The target is hydantoin racemase.

Target sequence: MRILVTNCNTTEAMTKEIEAGARAAASPGTEILARTPGWGPESAEGWLDSFLSAAAVLDLLRGLTEDAESFDAVVLAGFGEHGREGARELLDVPVVDITEAAAHLACLLGRRYGVVTTLDRTCGLIEDSLHTAGVARNCVAVVGAGLGVLELDDERRTESALLTAARRVRDAGAEVLVLGCAGMTGLDRRISTMLDIPVVDGVAAAVRLAESLVALKLTTSRAGSYARPLEKKRTWPSG

Starting minibinder sequence: GPKSLAERAQERSEERAKWYLEFMEDEPELRPDLLADLVASGDKVAMALVKDFYEENREGILENAPPDMAKLIEDGFDAL

Predicted complex (target, then binder):
């Protein structure tokens, strides 16, 4: 099968990290197609960026469908909300984002889970996404690692701050941890081993759930909320 | 053949010790919180594997820890 994995921002280096994580998680015979939006924010740091990135992701997906690109499922690789609901209206294949995928898997493993993200200011966005997905009731905390933009360039410092935040979430009563970071090879396994709790990687969770939906021949329902968009003229930045 | 439960537990403790050492190795005196976390876990196998590293860096680690944390770390490794 072919799974399209889209970044929510315009940073190609992040797309490469997401691609590597997705390929590591994918089953044998699954092809990963990674894509970067052609416009929008270079990083998603709050609701303004969330709305712009959502539009950019939807514009990308629309362009791919008009170009007759073939894929069996789509993974939206941004924590929070970056066009998930609109992509489900637009596409005839399963759409999974990494936030809801990780949270749904976490709910199979424990009664309470928590989320760690790199950027403090995105916690509200992630909480709203979990609420929309219907899994917020089981979330005891969404914690930012306290990292600034400069600190994200130092992989070792970033991983140490995420471990510290993970311990705080565990101490808040989380039985399962969701990591909101892509491209940090094996960080989920290392933290899980150290803290002795399951840790769910969002990209890996989304890829595996997308594969499961495709294998079960399941796709988005058109019976209500995700009915196809009404035909009308829309102006798209990419044309 | 399949590994026994005891063999799996040993391997998990060995891997755990490896990761604690990796996170502390460059600046051990800045992460007394990790040693305190390891002591609190009760994983005596992992603690034994970290003990030489702790002893080599003991003064700096304990000086940089809050007094209650320093006591927890010291008491935990002394009890091995």
């Amino acid at each position: 099968m072919r799974i399209l994995v889209t970044n929510c921002n315009t940073t190609e280096a992040m797309t490469k990290e997401i691609e590597a994580g997705a390929r590591a998680a994918a089953s044998p015979g699954t092809e990963i197609l990674a894509r970067t939006p052609g416009w929008g924010p270079e990083s998603a740091e709050g609701w303004l960026d969330s709305f712009l990135s959502a539009a950019a992701v939807l514009d990308l997906l629309r362009g791919l469908t008009e170009d007759a690109e073939s894929f069996d499922a789509v993974v939206l690789a941004g924590f929070g909300e970056h066009g998930r609901e609109g992509a489900r209206e637009l596409l005839d294949v399963p759409v999974v984002d990494i936030t809801e995928a990780a949270a749904h898997l976490a709910c199979l493993l424990g009664r309470r889970y928590g989320v760690v993200t790199t950027l403090d200011r995105t916690c509200g966005l992630i909480e709203d996404s979990l609420h929309t997905a219907g899994v917020a009731r089981n979330c005891v905390a969404v914690v930012g690692a306290g990292l600034g933009v400069l600190e994200l360039d130092d992989e070792r410092r970033t991983e140490s701050a995420l471990l510290t935040a993970a311990r705080r979430v565990r101490d808040a009563g989380a039985e399962v941890l969701v990591l909101g970071c892509a491209g940090m090879t094996g960080l989920d396994r290392r933290i899980s081993t150290m803290l002795d709790i399951p840790v769910v990687d969002g990209v890996a969770a989304a890829v595996r759930l997308a594969e499961s939906l495709v294998a079960l021949k399941l796709t988005t329902s058109r019976a209500g909320s995700y009915a196809r968009p009404l035909e009308k003229k829309r102006t798209w930045p990419s044309g | 053949g399949p590994k026994s439960l005891a063999e799996r537990a040993q391997e998990r403790s060995e891997e755990r010790a490896k990761w604690y050492l990796e996170f502390m190795e460059d600046e051990p005196e800045l992460r007394p919180d990790l040693l305190a976390d390891l002591v609190a876990s009760g994983d005596k196998v992992a603690m034994a594997l970290v003990k030489d590293f702790y002893e080599e860096n003991r003064e700096g680690i304990l000086e940089n820890a809050p007094p209650d944390m320093a006591k927890l770390i010291e008491d935990g490794f002394d009890a091995l």

All structures and outcomes described here are computed predictions, and none has been verified by measurement.

Round 1. With Y20K applied, predicted binding to the target is greatly reduced. In the parent sequence, Y20 on binder helix 1 lies against target M194 and hydrogen bonds to its backbone. With lysine there, the binder has no reliable placement on the target. A flexible, charged chain is probably a poor substitute for a ring that can both cover a methionine and reach its backbone. Y20 stays.

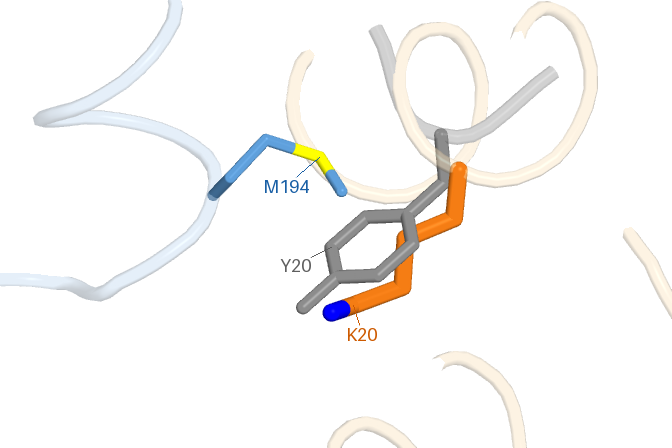
Y20K beside target M194, with the old side chain in gray, the new one in orange and target residues in blue. Each close-up shows one of several predicted models, with close polar atoms joined by dashes; the text goes by what most predictions agree on, which may be fewer bonds.

Round 2. Modeling suggests that, upon E22P, the binder loses much of its affinity for the target. E22, in helix 1, forms a salt bridge with target R190 and a backbone hydrogen bond to target R156. The variant has no dependable bound structure. Proline removes the charge and lacks the amide hydrogen a helix needs, so it may also distort the binding surface. E22 is retained.

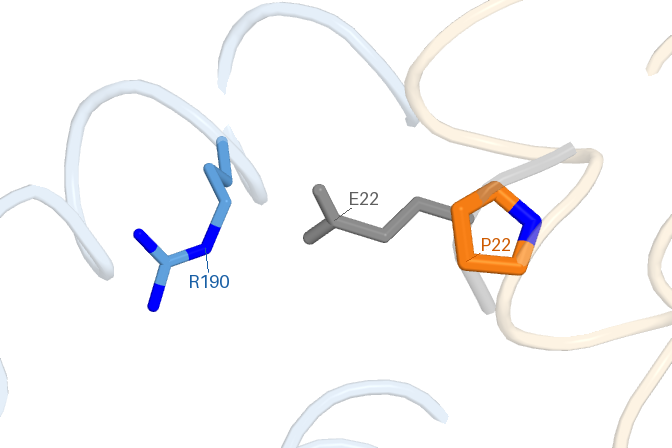
E22P, shown with target R190.

Round 3. When D37Y is put into the binder, computed affinity falls steeply. From helix 2, D37 pairs with target R167 and R170. Tyrosine brings a bulky, neutral ring to this positive patch, and no convincing complex emerges. The loss of charge pairing is a likely cause, and the mutation is dropped.

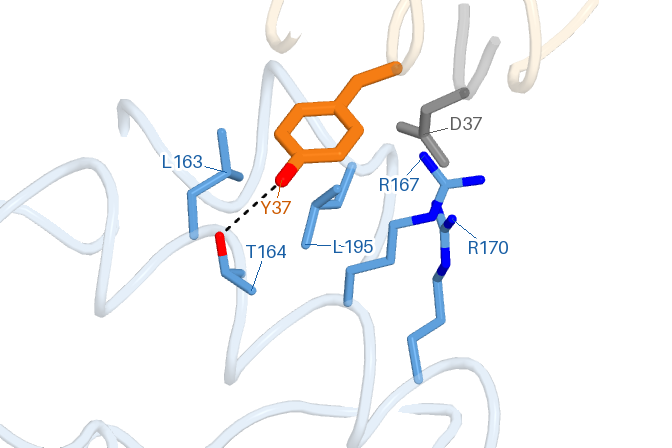
D37Y among target L163, T164, R167, R170 and L195.

Round 4. W19Y, within helix 1, is predicted to favor binding. The tryptophan rests on target R190, T193 and M194, and tyrosine rests on the same residues, so the contacts do not explain the gain. The smaller ring may simply fit this partly polar surface more comfortably. W19Y enters the parent sequence.

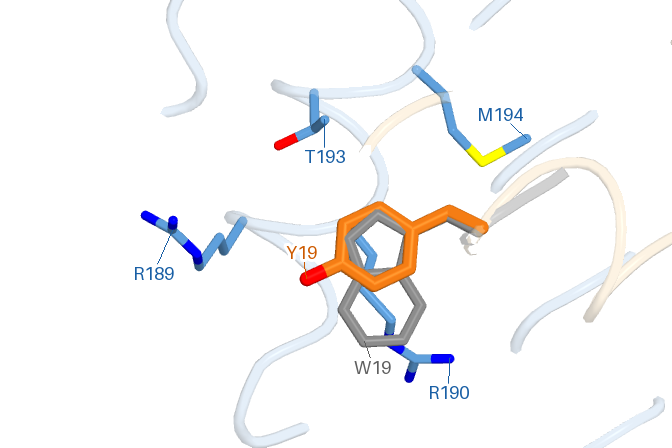
W19Y against target R189, R190, T193 and M194.

Round 5. With R16K applied, binding is expected to be enhanced. In the parent sequence, R16 on helix 1 touches target T193. Lysine keeps that contact and adds a salt bridge to D196, in a target loop, although binder L34 loses touch with target L163. Both side chains are positive, so the advantage plausibly lies in where the shorter lysine places its charge. R16K is carried forward.

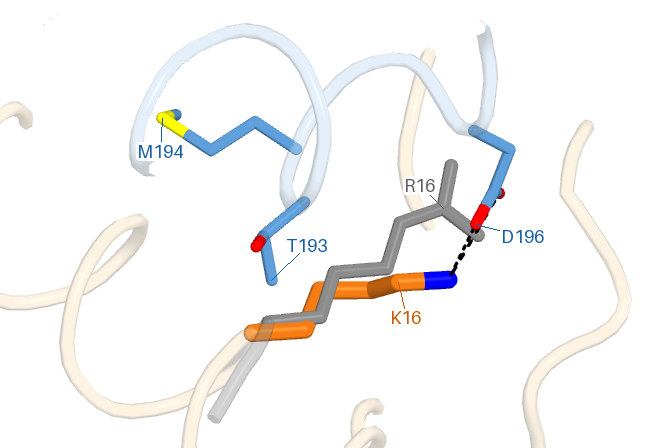
R16K near target T193, M194 and D196.

Round 6. Modeling suggests that, upon D37E, the binder loses affinity. Glutamate preserves the salt bridges to target R167 and R170 and also reaches target L195. One helical turn away, however, binder D33 gives up its packing and salt bridge with target R167. The longer acid may upset the way neighboring binder residues share that arginine, which suggests that length matters here as well as charge. D37 remains.

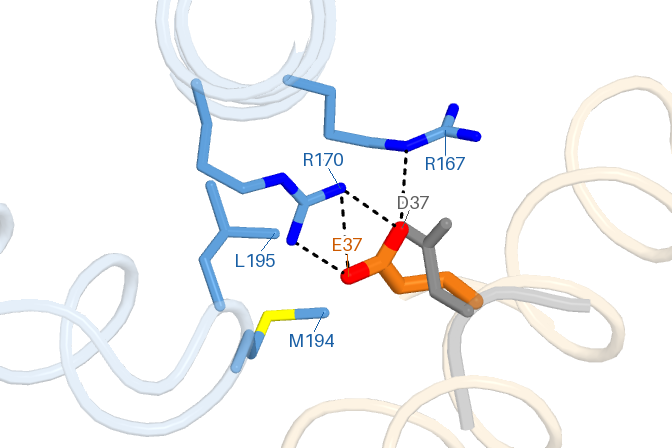
D37E with target R167, R170, M194 and L195.

Round 7. When F23E goes into the binder, predicted affinity drops sharply. F23 projects from helix 1 onto target E159, L163 and M194, whereas the variant cannot be placed with any certainty. Glutamate would put a charge against leucine and methionine, close to another acid, and is probably unfavorable on both counts. The parent sequence is unchanged.

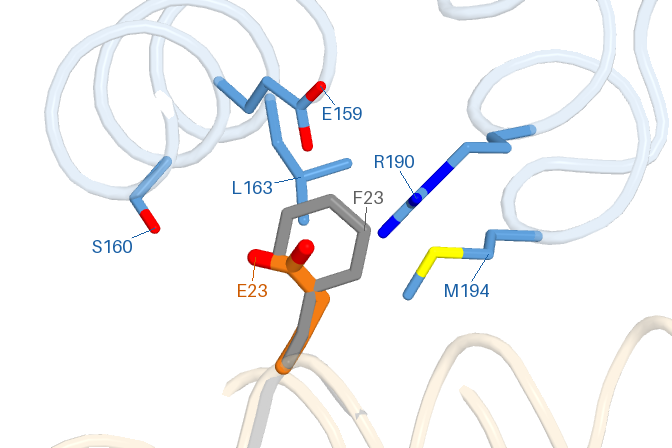
F23E overlaid on the parent's pose, with target E159, S160, L163, R190 and M194.

Round 8. Together, K16N, F23I and L34W strongly disfavor binding in the model. They replace the lysine that pairs with target D196, the ring that covers target L163 and M194, and a helix 2 leucine that also meets M194. No trustworthy binding mode results. Lost charge and altered hydrophobic fit could both contribute, but the effect cannot be assigned to any one mutation. None is kept.

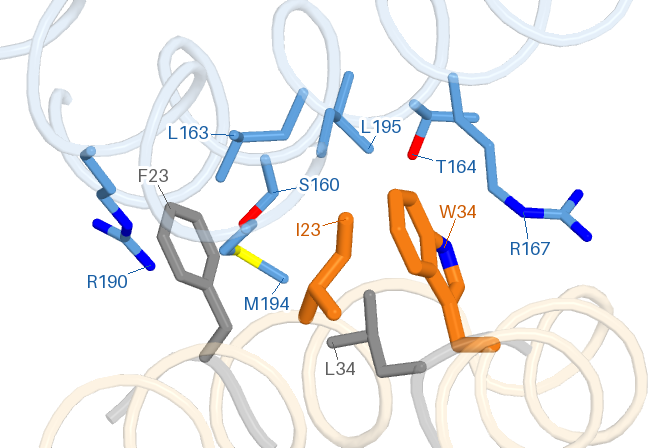
F23I and L34W amid target S160, L163, T164, R167, R190, M194 and L195.

Round 9. With Y19E applied, modeled binding is much weaker. In this parent, Y19 lies across target R190, T193 and M194 and hydrogen bonds to target R189. Glutamate gains a salt bridge to R190 but leaves R189 and T193, and binder K16 also slips off T193. Further polar contacts, including one between binder E25 and target R156, do not make up the difference. Broad coverage by a ring appears to be worth more here than an added charge pair, and Y19 stays.

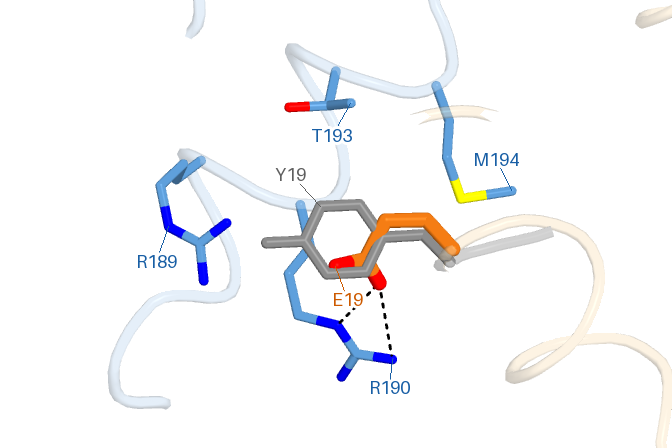
Y19E facing target R189, R190, T193 and M194.

Round 10. Modeling suggests that, upon L5A, E15L and E27D, the binder gains a great deal of affinity. Position 5, in helix 1, has no lasting target contact before or after. Farther along that helix, E15L gives up a salt bridge to target R189 and only grazes target T193. In the binder loop, E27D keeps its contact with target S160 and adds a hydrogen bond to it. Binder L30 now meets S160 too, and binder L34 regains target L163. The shorter acid may help seat helix 2, but the mutations arrive together and none can be credited alone. All three join the parent sequence.

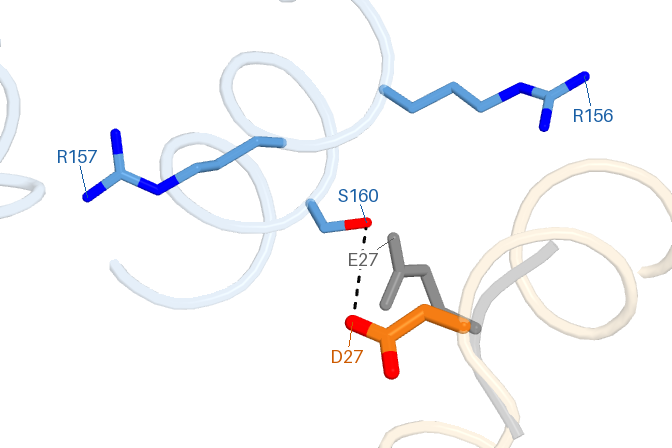
E27D beside target R156, R157 and S160.

Round 11. When Y19F is introduced, computed affinity falls. Phenylalanine still covers target R190, T193 and M194, so the local contacts offer no clear explanation. Elsewhere, binder D27 and L30 stop packing against target S160, and binder L34 leaves target M194. Binder R31 gains hydrogen bonds to target S160 and T164 but approaches the like charge of target R167. The tyrosine hydroxyl may suit the polar surroundings or help set the binder's orientation. Y19 is retained.

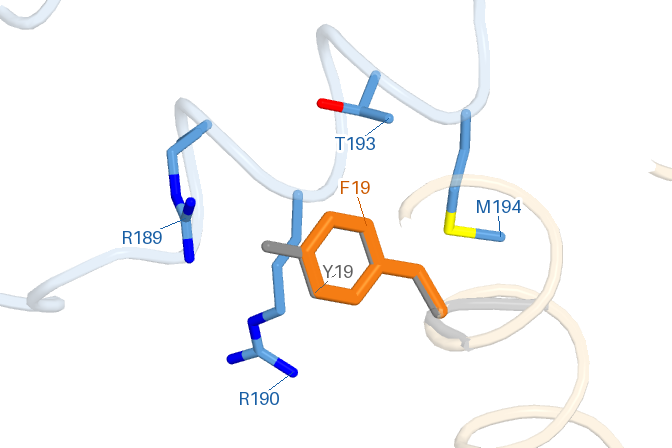
Y19F with target R189, R190, T193 and M194.

Round 12. Y19Q, at the same helix 1 site, is predicted to disfavor binding heavily. Glutamine hydrogen bonds to target R190 and still touches target M194, but loses target T193, which binder L15 now contacts. Binder D27, L30 and L34 shed the same packing as with Y19F. As with glutamate, a flexible polar chain seems unable to replace an aromatic face. The mutation is set aside.

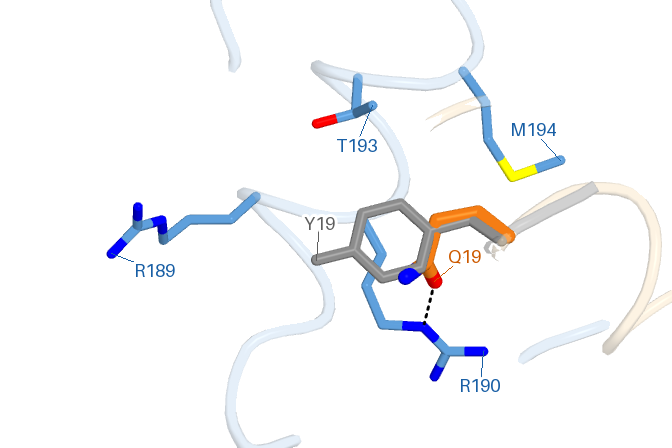
Y19Q next to target R189, R190, T193 and M194.

Round 13. With K16E applied, expected binding is severely reduced. K16 leans on target T193 and pairs with target D196, while the variant finds no well-defined position on the target. Reversing the charge would turn attraction to D196 into repulsion, which likely accounts for the result. K16 stays.

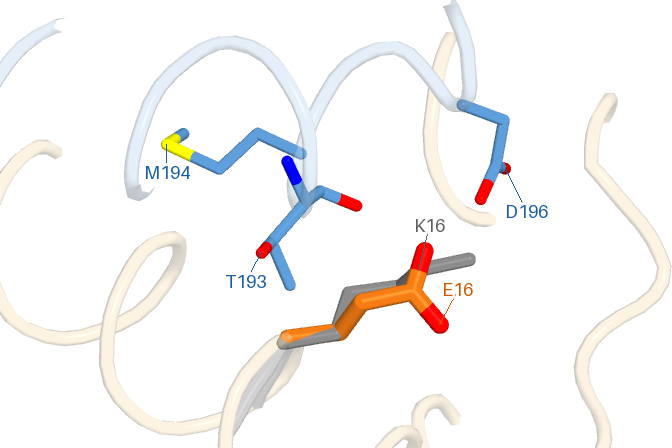
K16E superimposed on the parent's pose, with target T193, M194 and D196.

Round 14. Modeling suggests that, upon K16Q, the binder suffers a large loss of affinity. Glutamine stays against target T193 and hydrogen bonds to its backbone, but the salt bridge to target D196 is gone. Binder D27 and L30 also lose their packing against target S160. Even a neutral replacement is costly, which supports a need for a well-placed positive charge. The parent sequence stands.

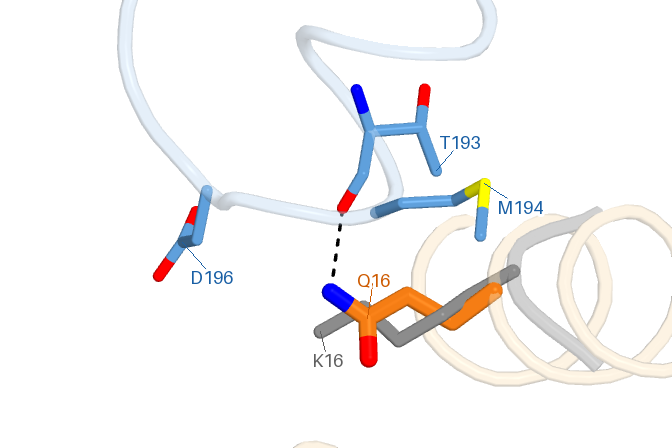
K16Q alongside target T193, M194 and D196.

Round 15. When Y20I, D26W and L30Y are put into the binder, predicted affinity falls a long way. I20 lacks the tyrosine's hydrogen bond to the target M194 backbone and hardly reaches that residue. W26, at the end of helix 1, extends the aspartate's contact with target R156 to R157 and S160, while Y30 in helix 2 loses the leucine's hold on S160. The loss at position 20 echoes round 1, though this combination does not isolate it. All three are discarded.

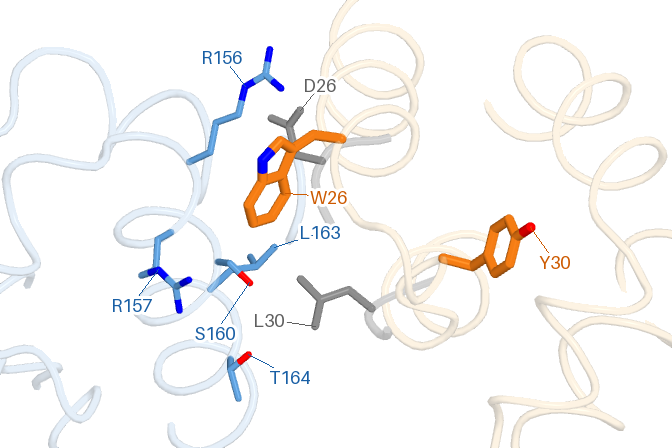
D26W and L30Y near target R156, R157, S160, L163 and T164.

Round 16. L72E, within binder helix 4, is expected to disfavor binding. Neither side chain makes a persistent target contact, yet the interface shifts: binder D27 and L30 no longer nestle against target S160, binder L34 leaves target M194, and binder R31 nears target R167. A charge in place of leucine may disturb the binder's own packing and move helix 2 indirectly. L72 is kept.

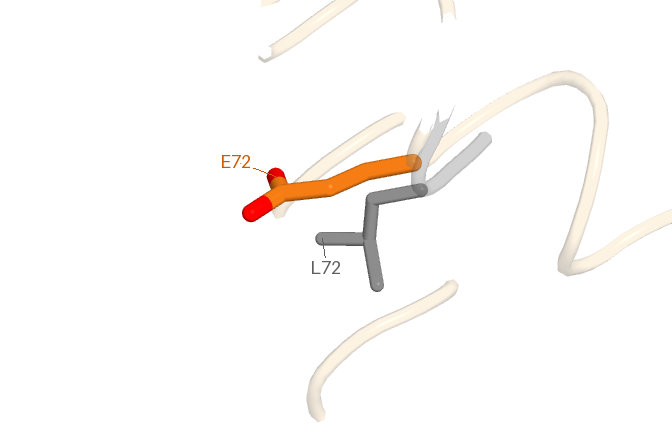
L72E in the binder, with no target residue close enough to be drawn.

The best design overall is the round 10 variant, carrying L5A, E15L, R16K, W19Y and E27D. It is predicted to bind far better than the starting sequence, and its interface is modeled with confidence.

Final sequence: GPKSAAERAQERSELKAKYYLEFMEDDPELRPDLLADLVASGDKVAMALVKDFYEENREGILENAPPDMAKLIEDGFDAL

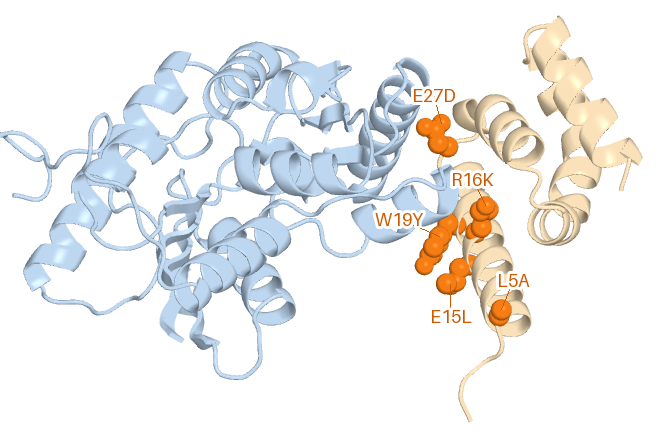
The whole final complex, with the target in pale blue, the binder in pale orange and side chains that differ from the start as orange spheres.

The predictions favor a binder that covers target L163, T193 and M194 with rings and nonpolar side chains and matches the charges around them. On binder helix 1, that means lysine at 16 to reach target D196, tyrosine at 19 across target R190, T193 and M194, tyrosine at 20 to bond to the M194 backbone, and phenylalanine at 23 over target L163 and M194. In the binder loop and helix 2, the favored arrangement has D27 and L30 against target S160, L34 on target L163 and M194, D33 paired with target R167, and a short acid at 37 bridging R167 and R170. Of these, positions 27, 30, 33 and 34 are never varied alone, so their preferences are less certain.

The predictions argue against an acidic or neutral residue at binder position 16, flexible polar chains in place of the rings at 19, 20 and 23, and a longer or bulkier residue at 37. They also disfavor proline at 22 and an acid at 72, both of which may unsettle the binder's fold. An added salt bridge or hydrogen bond is not expected to help when it costs an aromatic contact.